The target was the HMG box domain-containing protein of Stentor coeruleus.

Target sequence: MKAPKKPLSAFMIFSIEKRQDVAQEHPEFRANDILKTIALMWKNMSDDEKHVYNQLQKEGRQAYEQEIAVYNQKNMNANIRATNNQRGNDDDSDDYDAC

Starting nanobody binder, numbered sequentially rather than by an antibody scheme: QVKLQESGGGLVQPGESLTLSCAVSVRIDSDYAYGWYRQAPGKQREMVASIISGYVYLYLDSVKGRFTVSRDNTKNTVKLQMNSLKPEDTAIYYCNANRIDGWLFLDYWGQGTQVTVSS

This is the structural model for those sequences.
Amino acid sequence: MKAPKKPLSAFMIFSIEKRQDVAQEHPEFRANDILKTIALMWKNMSDDEKHVYNQLQKEGRQAYEQEIAVYNQKNMNANIRATNNQRGNDDDSDDYDAC
Amino acid sequence: QVKLQESGGGLVQPGESLTLSCAVSVRIDSDYAYGWYRQAPGKQREMVASIISGYVYLYLDSVKGRFTVSRDNTKNTVKLQMNSLKPEDTAIYYCNANRIDGWLFLDYWGQGTQVTVSS
Repeated sequence: MKAPKKPLSAFMIFSIEKRQDVAQEHPEFRANDILKTIALMWKNMSDDEKHVYNQLQKEGRQAYEQEIAVYNQKNMNANIRATNNQRGNDDDSDDYDAC
Repeated sequence: QVKLQESGGGLVQPGESLTLSCAVSVRIDSDYAYGWYRQAPGKQREMVASIISGYVYLYLDSVKGRFTVSRDNTKNTVKLQMNSLKPEDTAIYYCNANRIDGWLFLDYWGQGTQVTVSS
């Protein structure tokens, strides 16, 4: 079972939004040049300008936390079943459930 | 190689709705941002809407509340519901898939579908 993708940082969200604009303005740029330009843009932004991306990051974090909780519960149950099948004895971690 | 095929464009009157669809040749994957860009004559291409990792939804300010991007993992499609269309929305609309944690270069584009909103 594949783990949920970790939530993106506010900068990564900004980068995905802006990378086409930068590429169109600078057709000669290679990927590293585009990334450097985006990083400089981000560095020069005010806290108010960054706020939109911080809110988007918060929303993504909330979604991730719901998915990771489901994943962890399924992973916990699979490990308990596998442990019981292999040895049939107690494992004192069997009595906890992080749900 | 990911191939993207747009459909659903056409000529509509102001205030009408259209749904654009993008068939993705491989399984839709959380490693990508899937979205829609548009380019009107004489203008630069601009992002209209994007779904990043299935969590984060970005919208161009002028389309917020009117357009909705979604994806259907079982049908391998990305959709753009366009409501309350305006003449300013006239453009060629392109589906895009962009790998989030790889190179910044765009990975894959469709050929575009024309949307014309009569004035």

All structures and outcomes below were computational predictions, and none was confirmed by experiment.

## Trial 1: G54Y+I100L+F105W

Before G54Y+I100L+F105W, binder G54 in CDR2 had no steady partner. In CDR3, I100 lay against target L8 and I16, and F105 against target A31 and I34. With these mutations in place, predicted binding was far weaker than for the starting design, which was kept. The variant could not be placed reliably on the target, so no contacts explained the loss.

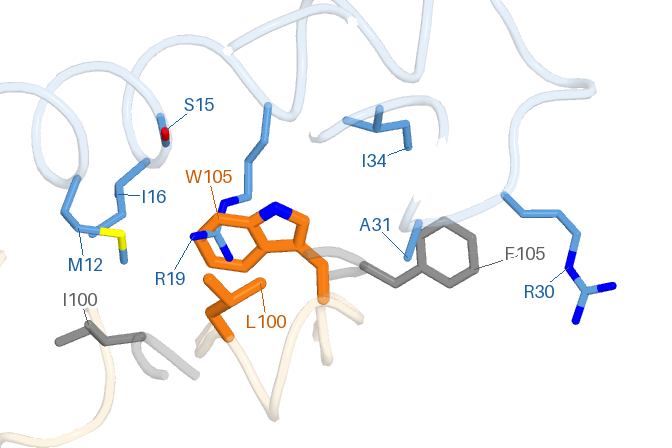
Binder F105W and I100L superimposed near target I16, R19, A31 and I34, with old side chains gray, new ones orange and target residues blue. In every panel, a dashed line is a polar contact in that particular model; the text goes by what most predictions agree on, which may be fewer bonds.

## Trial 2: S30G+F105W+L106D

S30G+F105W+L106D changed binder S30, which grazed target K5; F105, which rested on target A31 and I34; and L106, which had no steady contact. Applied to this binder, the set was predicted to benefit binding, and it was carried forward. W105 kept the old contacts and added target R19, perhaps because a broad indole ring suits packing against arginine. G30 and D106 gained no partners, though either might have contributed, and binder Y55 lost its hydrogen bond to target E67.

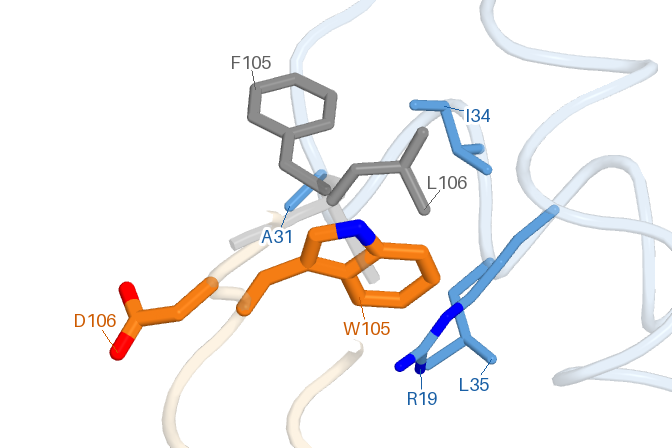
Binder F105W and L106D superimposed near target R19, A31, I34 and L35.

## Trial 3: R27Y+L58H+R99V

Binder R27 sat near the like charge of target K2, L58 covered target I13, E17 and L56, and the R99 backbone hydrogen-bonded to target R19. Adding R27Y+L58H+R99V was expected to make binding far weaker, and the set was dropped. No dependable pose emerged. A polar histidine may have suited the largely hydrophobic patch poorly, but the cause remained unresolved.

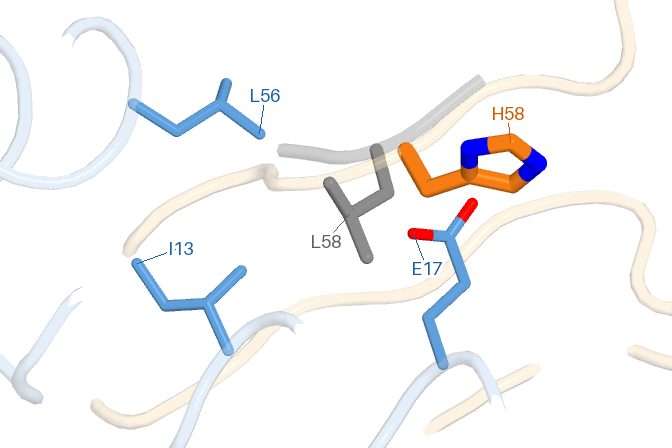
Binder L58H with target I13, E17 and L56.

## Trial 4: G54Y+N98L

Binder G54 still lacked a steady partner, while N98 leaned on target R19. The G54Y+N98L variant was predicted to be about as able to bind as the best design so far, and was not adopted. Y54 found no lasting contact, and L98 touched target I16 as well as R19. Binder W105 traded target A31 for M12 and S15, and binder R99 lost its backbone hydrogen bond, so gains and losses may have cancelled.

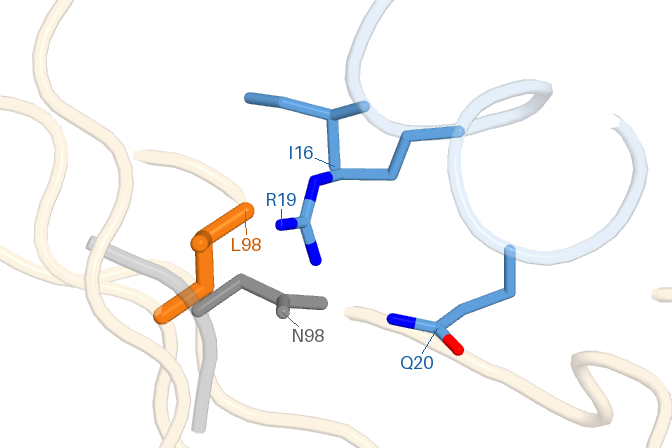
Binder N98L with target I16, R19 and Q20.

## Trial 5: D31P+I100S

D31P+I100S replaced binder D31, salt-bridged to target K5, and I100, seated on target L8 and I16. With both in place, modelled binding was weaker, and neither was kept. P31 only brushed K5, and S100 made no steady contact. Losing both a charge pair and hydrophobic cover probably outweighed a new salt bridge from binder D29 to target K2.

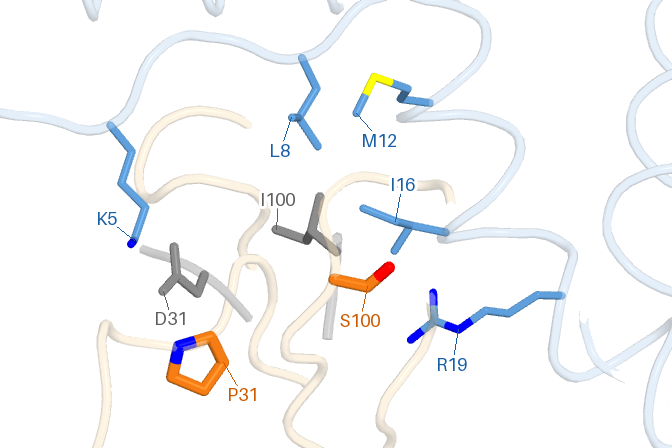
Binder I100S and D31P with target K5, L8 and I16.

## Trial 6: Y55F+I100M

Binder Y55 hydrogen-bonded to the backbone of target K5 and lay across target A63, Y64 and E67, while I100 met target L8 and I16. Applied here, Y55F+I100M was predicted to be detrimental to binding and was set aside. Both new residues kept their packing partners, but F55, lacking a hydroxyl, lost the hydrogen bond. That loss, methionine's greater flexibility or the disappearance of binder R99's backbone bond could have been responsible.

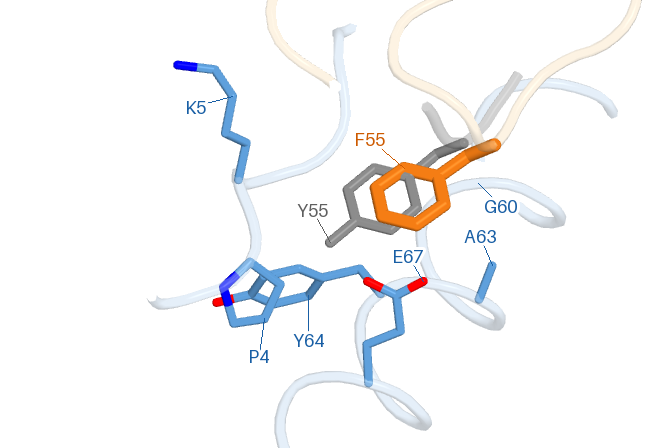
Binder Y55F with target K5, A63, Y64 and E67.

## Trial 7: S53W+D107E

Binder S53 scarcely reached target L8, and D107 hydrogen-bonded to target Q20. Adding S53W+D107E was expected to make little difference to binding, so the trial 2 design stood. W53 spread over target K5, K6 and L8, and E107 kept the Q20 bond while forming a salt bridge with target R19. Such additions may have been offset elsewhere, since binder R99 lost its backbone bond and W105 left target A31.

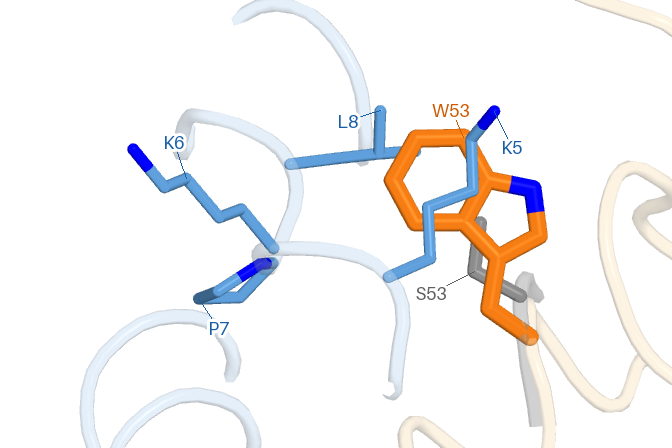
Binder S53W with target K5, K6, P7 and L8.

## Trial 8: I52P+Y55K

Binder I52 pressed against target L8 and I16, and Y55 linked the target's K5 backbone with its A63, Y64 and E67. The I52P+Y55K variant was predicted to be far less able to bind and was discarded. Its placement was too uncertain to give contacts. Proline might have distorted CDR2, and lysine offered no aromatic face to replace that of tyrosine.

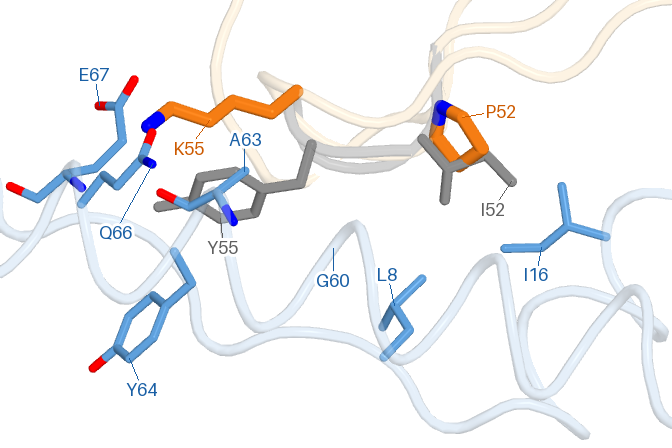
Binder Y55K and I52P superimposed near target L8, I16, Y64 and E67.

## Trial 9: L58I+N98L

L58I+N98L altered binder L58, which touched target I13, E17 and L56, and N98, which touched target R19. With the pair in place, predicted binding was stronger, and this became the best design so far. I58 gave up I13, while L98 added target I16. Binder D29 and D31 both formed salt bridges with target K2, and W105 exchanged target A31 for M12. Leucine plausibly suited the nonpolar I16 better than asparagine did, but N98L had brought no net gain alongside G54Y, so it could not take sole credit.

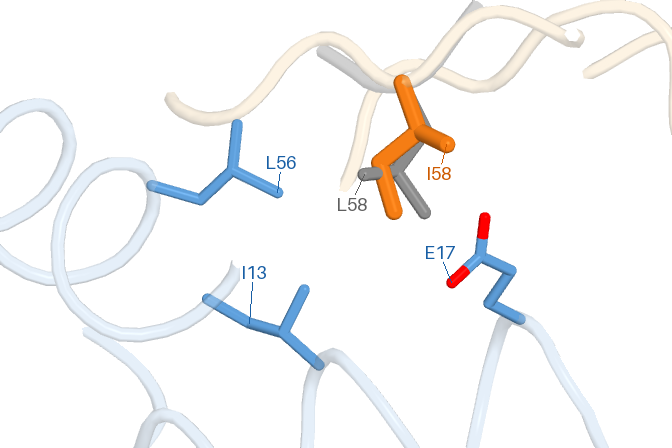
Binder L58I with target I13, E17 and L56.

## Trial 10: S53P+I100L

Binder S53 lightly touched target K5 and L8, and I100 still rested on target L8 and I16. Applied to this binder, S53P+I100L was predicted to be beneficial for binding, and both mutations were retained. P53 skimmed target K6, P7 and L8, and L100 kept only I16. Binder I52 gained target I13, while Y55 gained target P4 but lost its bond to the K5 backbone. These contacts did not clearly explain the gain; proline may have steadied CDR2 in a useful shape.

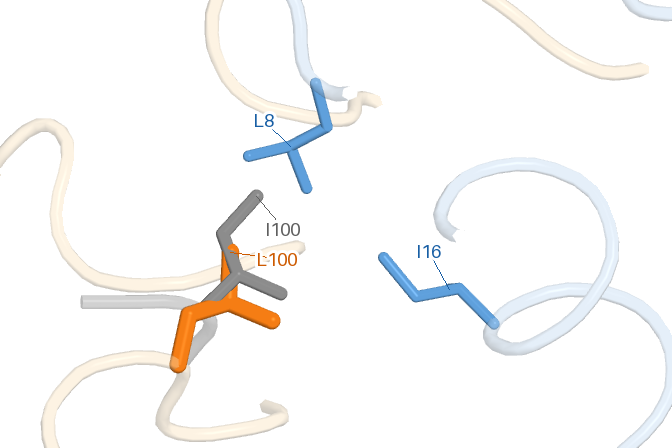
Binder I100L with target L8 and I16.

## Trial 11: D29R+Y55T

Binder D29 formed a salt bridge with target K2, and Y55 covered target P4, A63, Y64 and E67. Adding D29R+Y55T was expected to weaken binding, and the pair was dropped. R29 put a positive charge beside K2, T55 barely reached E67, and binder D31 lost its salt bridge to target K5. Charge repulsion and the missing ring were both plausible causes.

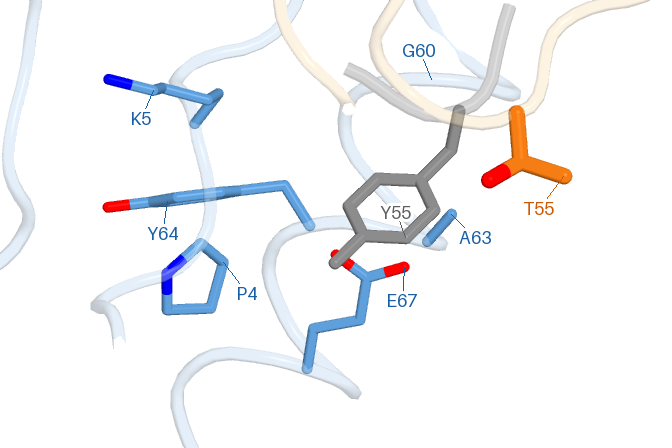
Binder Y55T with target P4, A63, Y64 and E67.

## Trial 12: I52L+Y57P

Binder I52 sat among target L8, I13 and I16, whereas Y57 only grazed target L56. The I52L+Y57P variant was modelled as far less able to bind and was not kept. Both new residues held the same partners, but binder M47 lost target I16, and Y55 lost target P4 and A63. Proline, which restricts the backbone and cannot donate a backbone hydrogen bond, may have disturbed the strand supporting CDR2.

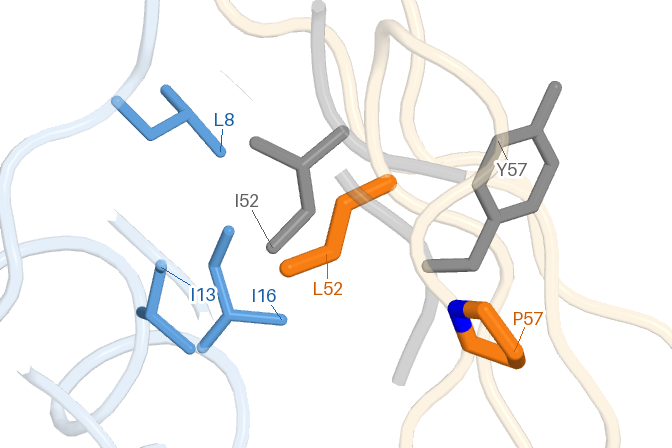
Binder I52L and Y57P with target L8, I13 and I16.

## Trial 13: D29S+I52L+G54Y

D29S+I52L+G54Y changed binder D29, paired with target K2; I52, set against target L8, I13 and I16; and G54, by then brushing target K5, K6, P7 and G60. With all three in place, computed binding was stronger, and they were carried forward. S29 lost the salt bridge, and L52 kept the same partners. Y54 hydrogen-bonded to the target's K5 backbone and nestled against its K5, P7, G60, A63, Y64 and E67, largely taking over from binder Y55.

Filling this site between the target's loop and helix was a likely, though unisolated, source of the gain. The same tyrosine had found no steady partner in trial 4, suggesting that other mutations, perhaps S53P, helped position it.

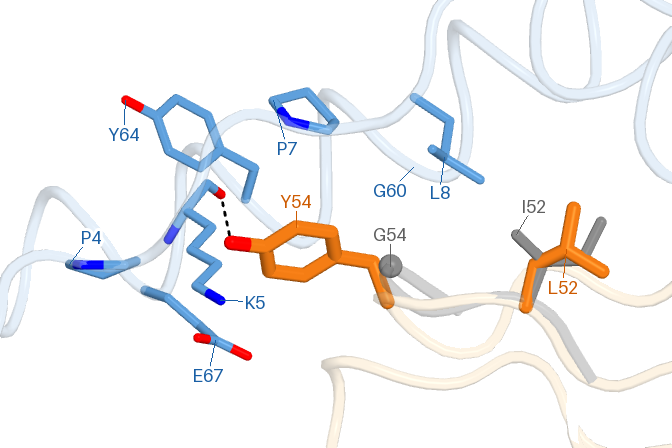
Binder G54Y and I52L superimposed near target K5, P7, L8, G60, Y64 and E67.

## Trial 14: V56Y+L98Q

Binder V56 lay against target L56, and L98 against target I16 and R19. Applied together, V56Y+L98Q was predicted to be highly detrimental to binding and was rejected. Y56 additionally reached target I13 and G60, while binder Y54 lost G60, hinting at crowding. Q98 exchanged target I16 for packing and a hydrogen bond with target Q20, perhaps a poor return for the hydrophobic contact.

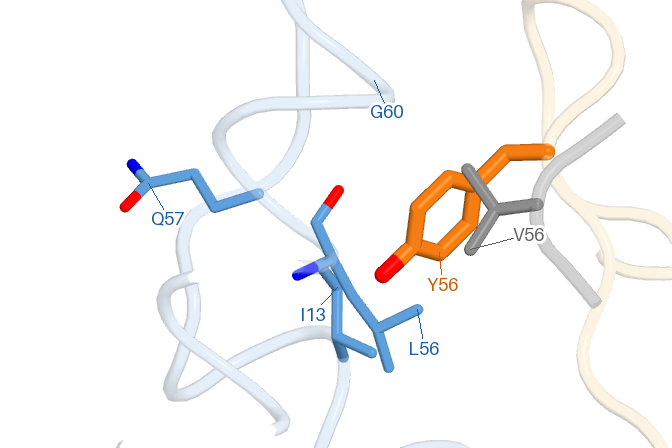
Binder V56Y with target I13, L56, Q57 and G60.

## Trial 15: Y54F+V56S

Binder Y54 filled the site between loop and helix and bonded to the target's K5 backbone, while V56 met target L56. Adding Y54F+V56S was expected to make binding far weaker, and the best design so far stayed unchanged. F54 kept the ring contacts and added target P4 but lost the hydrogen bond. S56 only skimmed target L56, E59 and G60, and binder D107 lost its bond to target Q20. Polar and hydrophobic losses probably compounded each other.

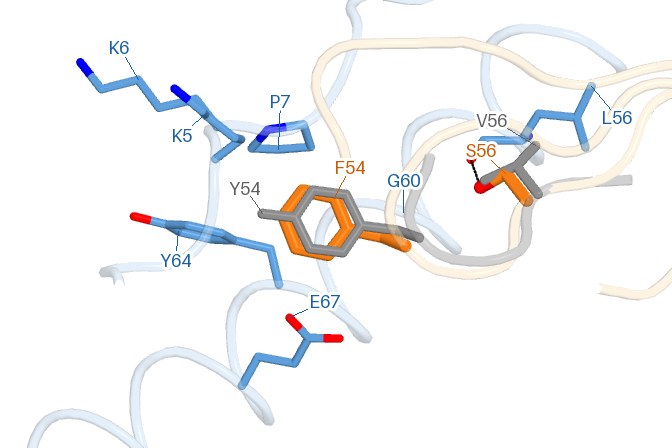
Binder Y54F and V56S with target K5, P7, L56, G60 and Y64.

## Trial 16: L52M+Y54F+D107E

Binder L52 touched target L8, I13 and I16, Y54 bonded to the target's K5 backbone, and D107 engaged target R19 and Q20. The L52M+Y54F+D107E variant was predicted to be less able to bind and was not adopted. M52 and E107 preserved their partners, while F54 again kept its packing without the hydrogen bond. The missing hydroxyl was a likely cause, although the more flexible M52 and E107 could have shared the blame.

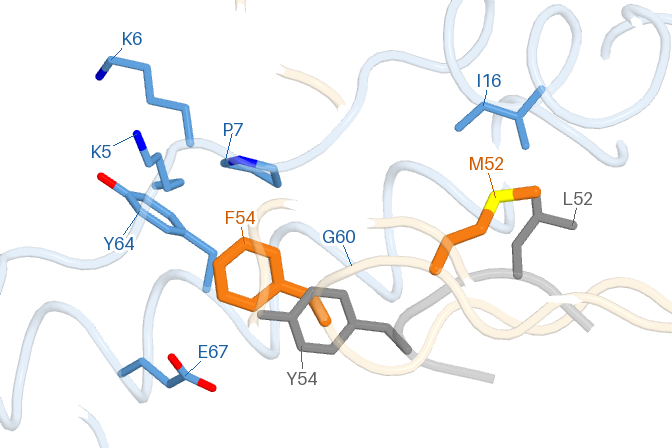
Binder Y54F and L52M with target K5, P7, I16, Y64 and E67.

## What the predictions favored

The best design overall came from trial 13 and had a confidently modelled interface. It carried D29S+S30G+I52L+S53P+G54Y+L58I+N98L+I100L+F105W+L106D and was predicted to bind far better than the start.

Its sequence: QVKLQESGGGLVQPGESLTLSCAVSVRISGDYAYGWYRQAPGKQREMVASILPYYVYIYLDSVKGRFTVSRDNTKNTVKLQMNSLKPEDTAIYYCNALRLDGWLWDDYWGQGTQVTVSS

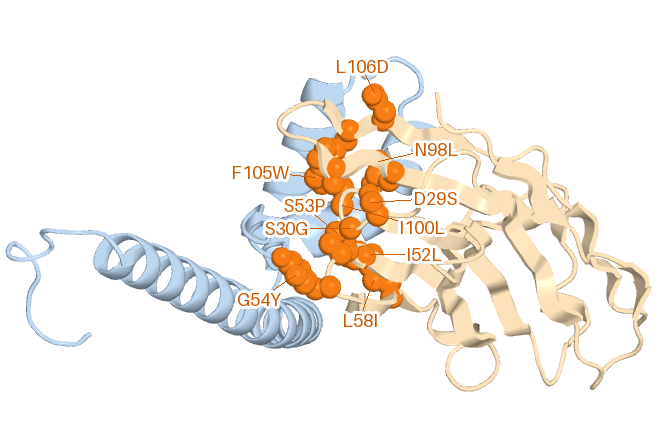
The whole final complex, with the target pale blue, the binder pale orange and side chains differing from the start as orange spheres.

Because mutations always came in groups, each preference was an inference. The predictions favored aliphatic side chains over target L8, I13 and I16, supplied by binder L52, L98 and L100, with compact V56 against target L56 and I58 against target E17. Aromatic residues flanked this core: binder W105 on target M12, S15, I16 and R19, and Y54, next to P53, with its ring between target P7 and Y64 and a hydrogen bond to the K5 backbone. Acidic binder D31 and D107 paired with target K5 and R19, whereas the salt bridge to target K2 appeared dispensable. The binder's untested framework residues Y37, Q44, R45, M47 and W109 lined the target helix from I16 to Q24.

The predictions disfavored variants that removed the hydroxyl or ring from the binder tyrosine facing target Y64, put polar residues at binder positions 58, 98 or 100, replaced V56 with tyrosine or serine, or set a positive charge near target K2. Proline accompanied a predicted gain at binder position 53, but losses at 31, 52 and 57.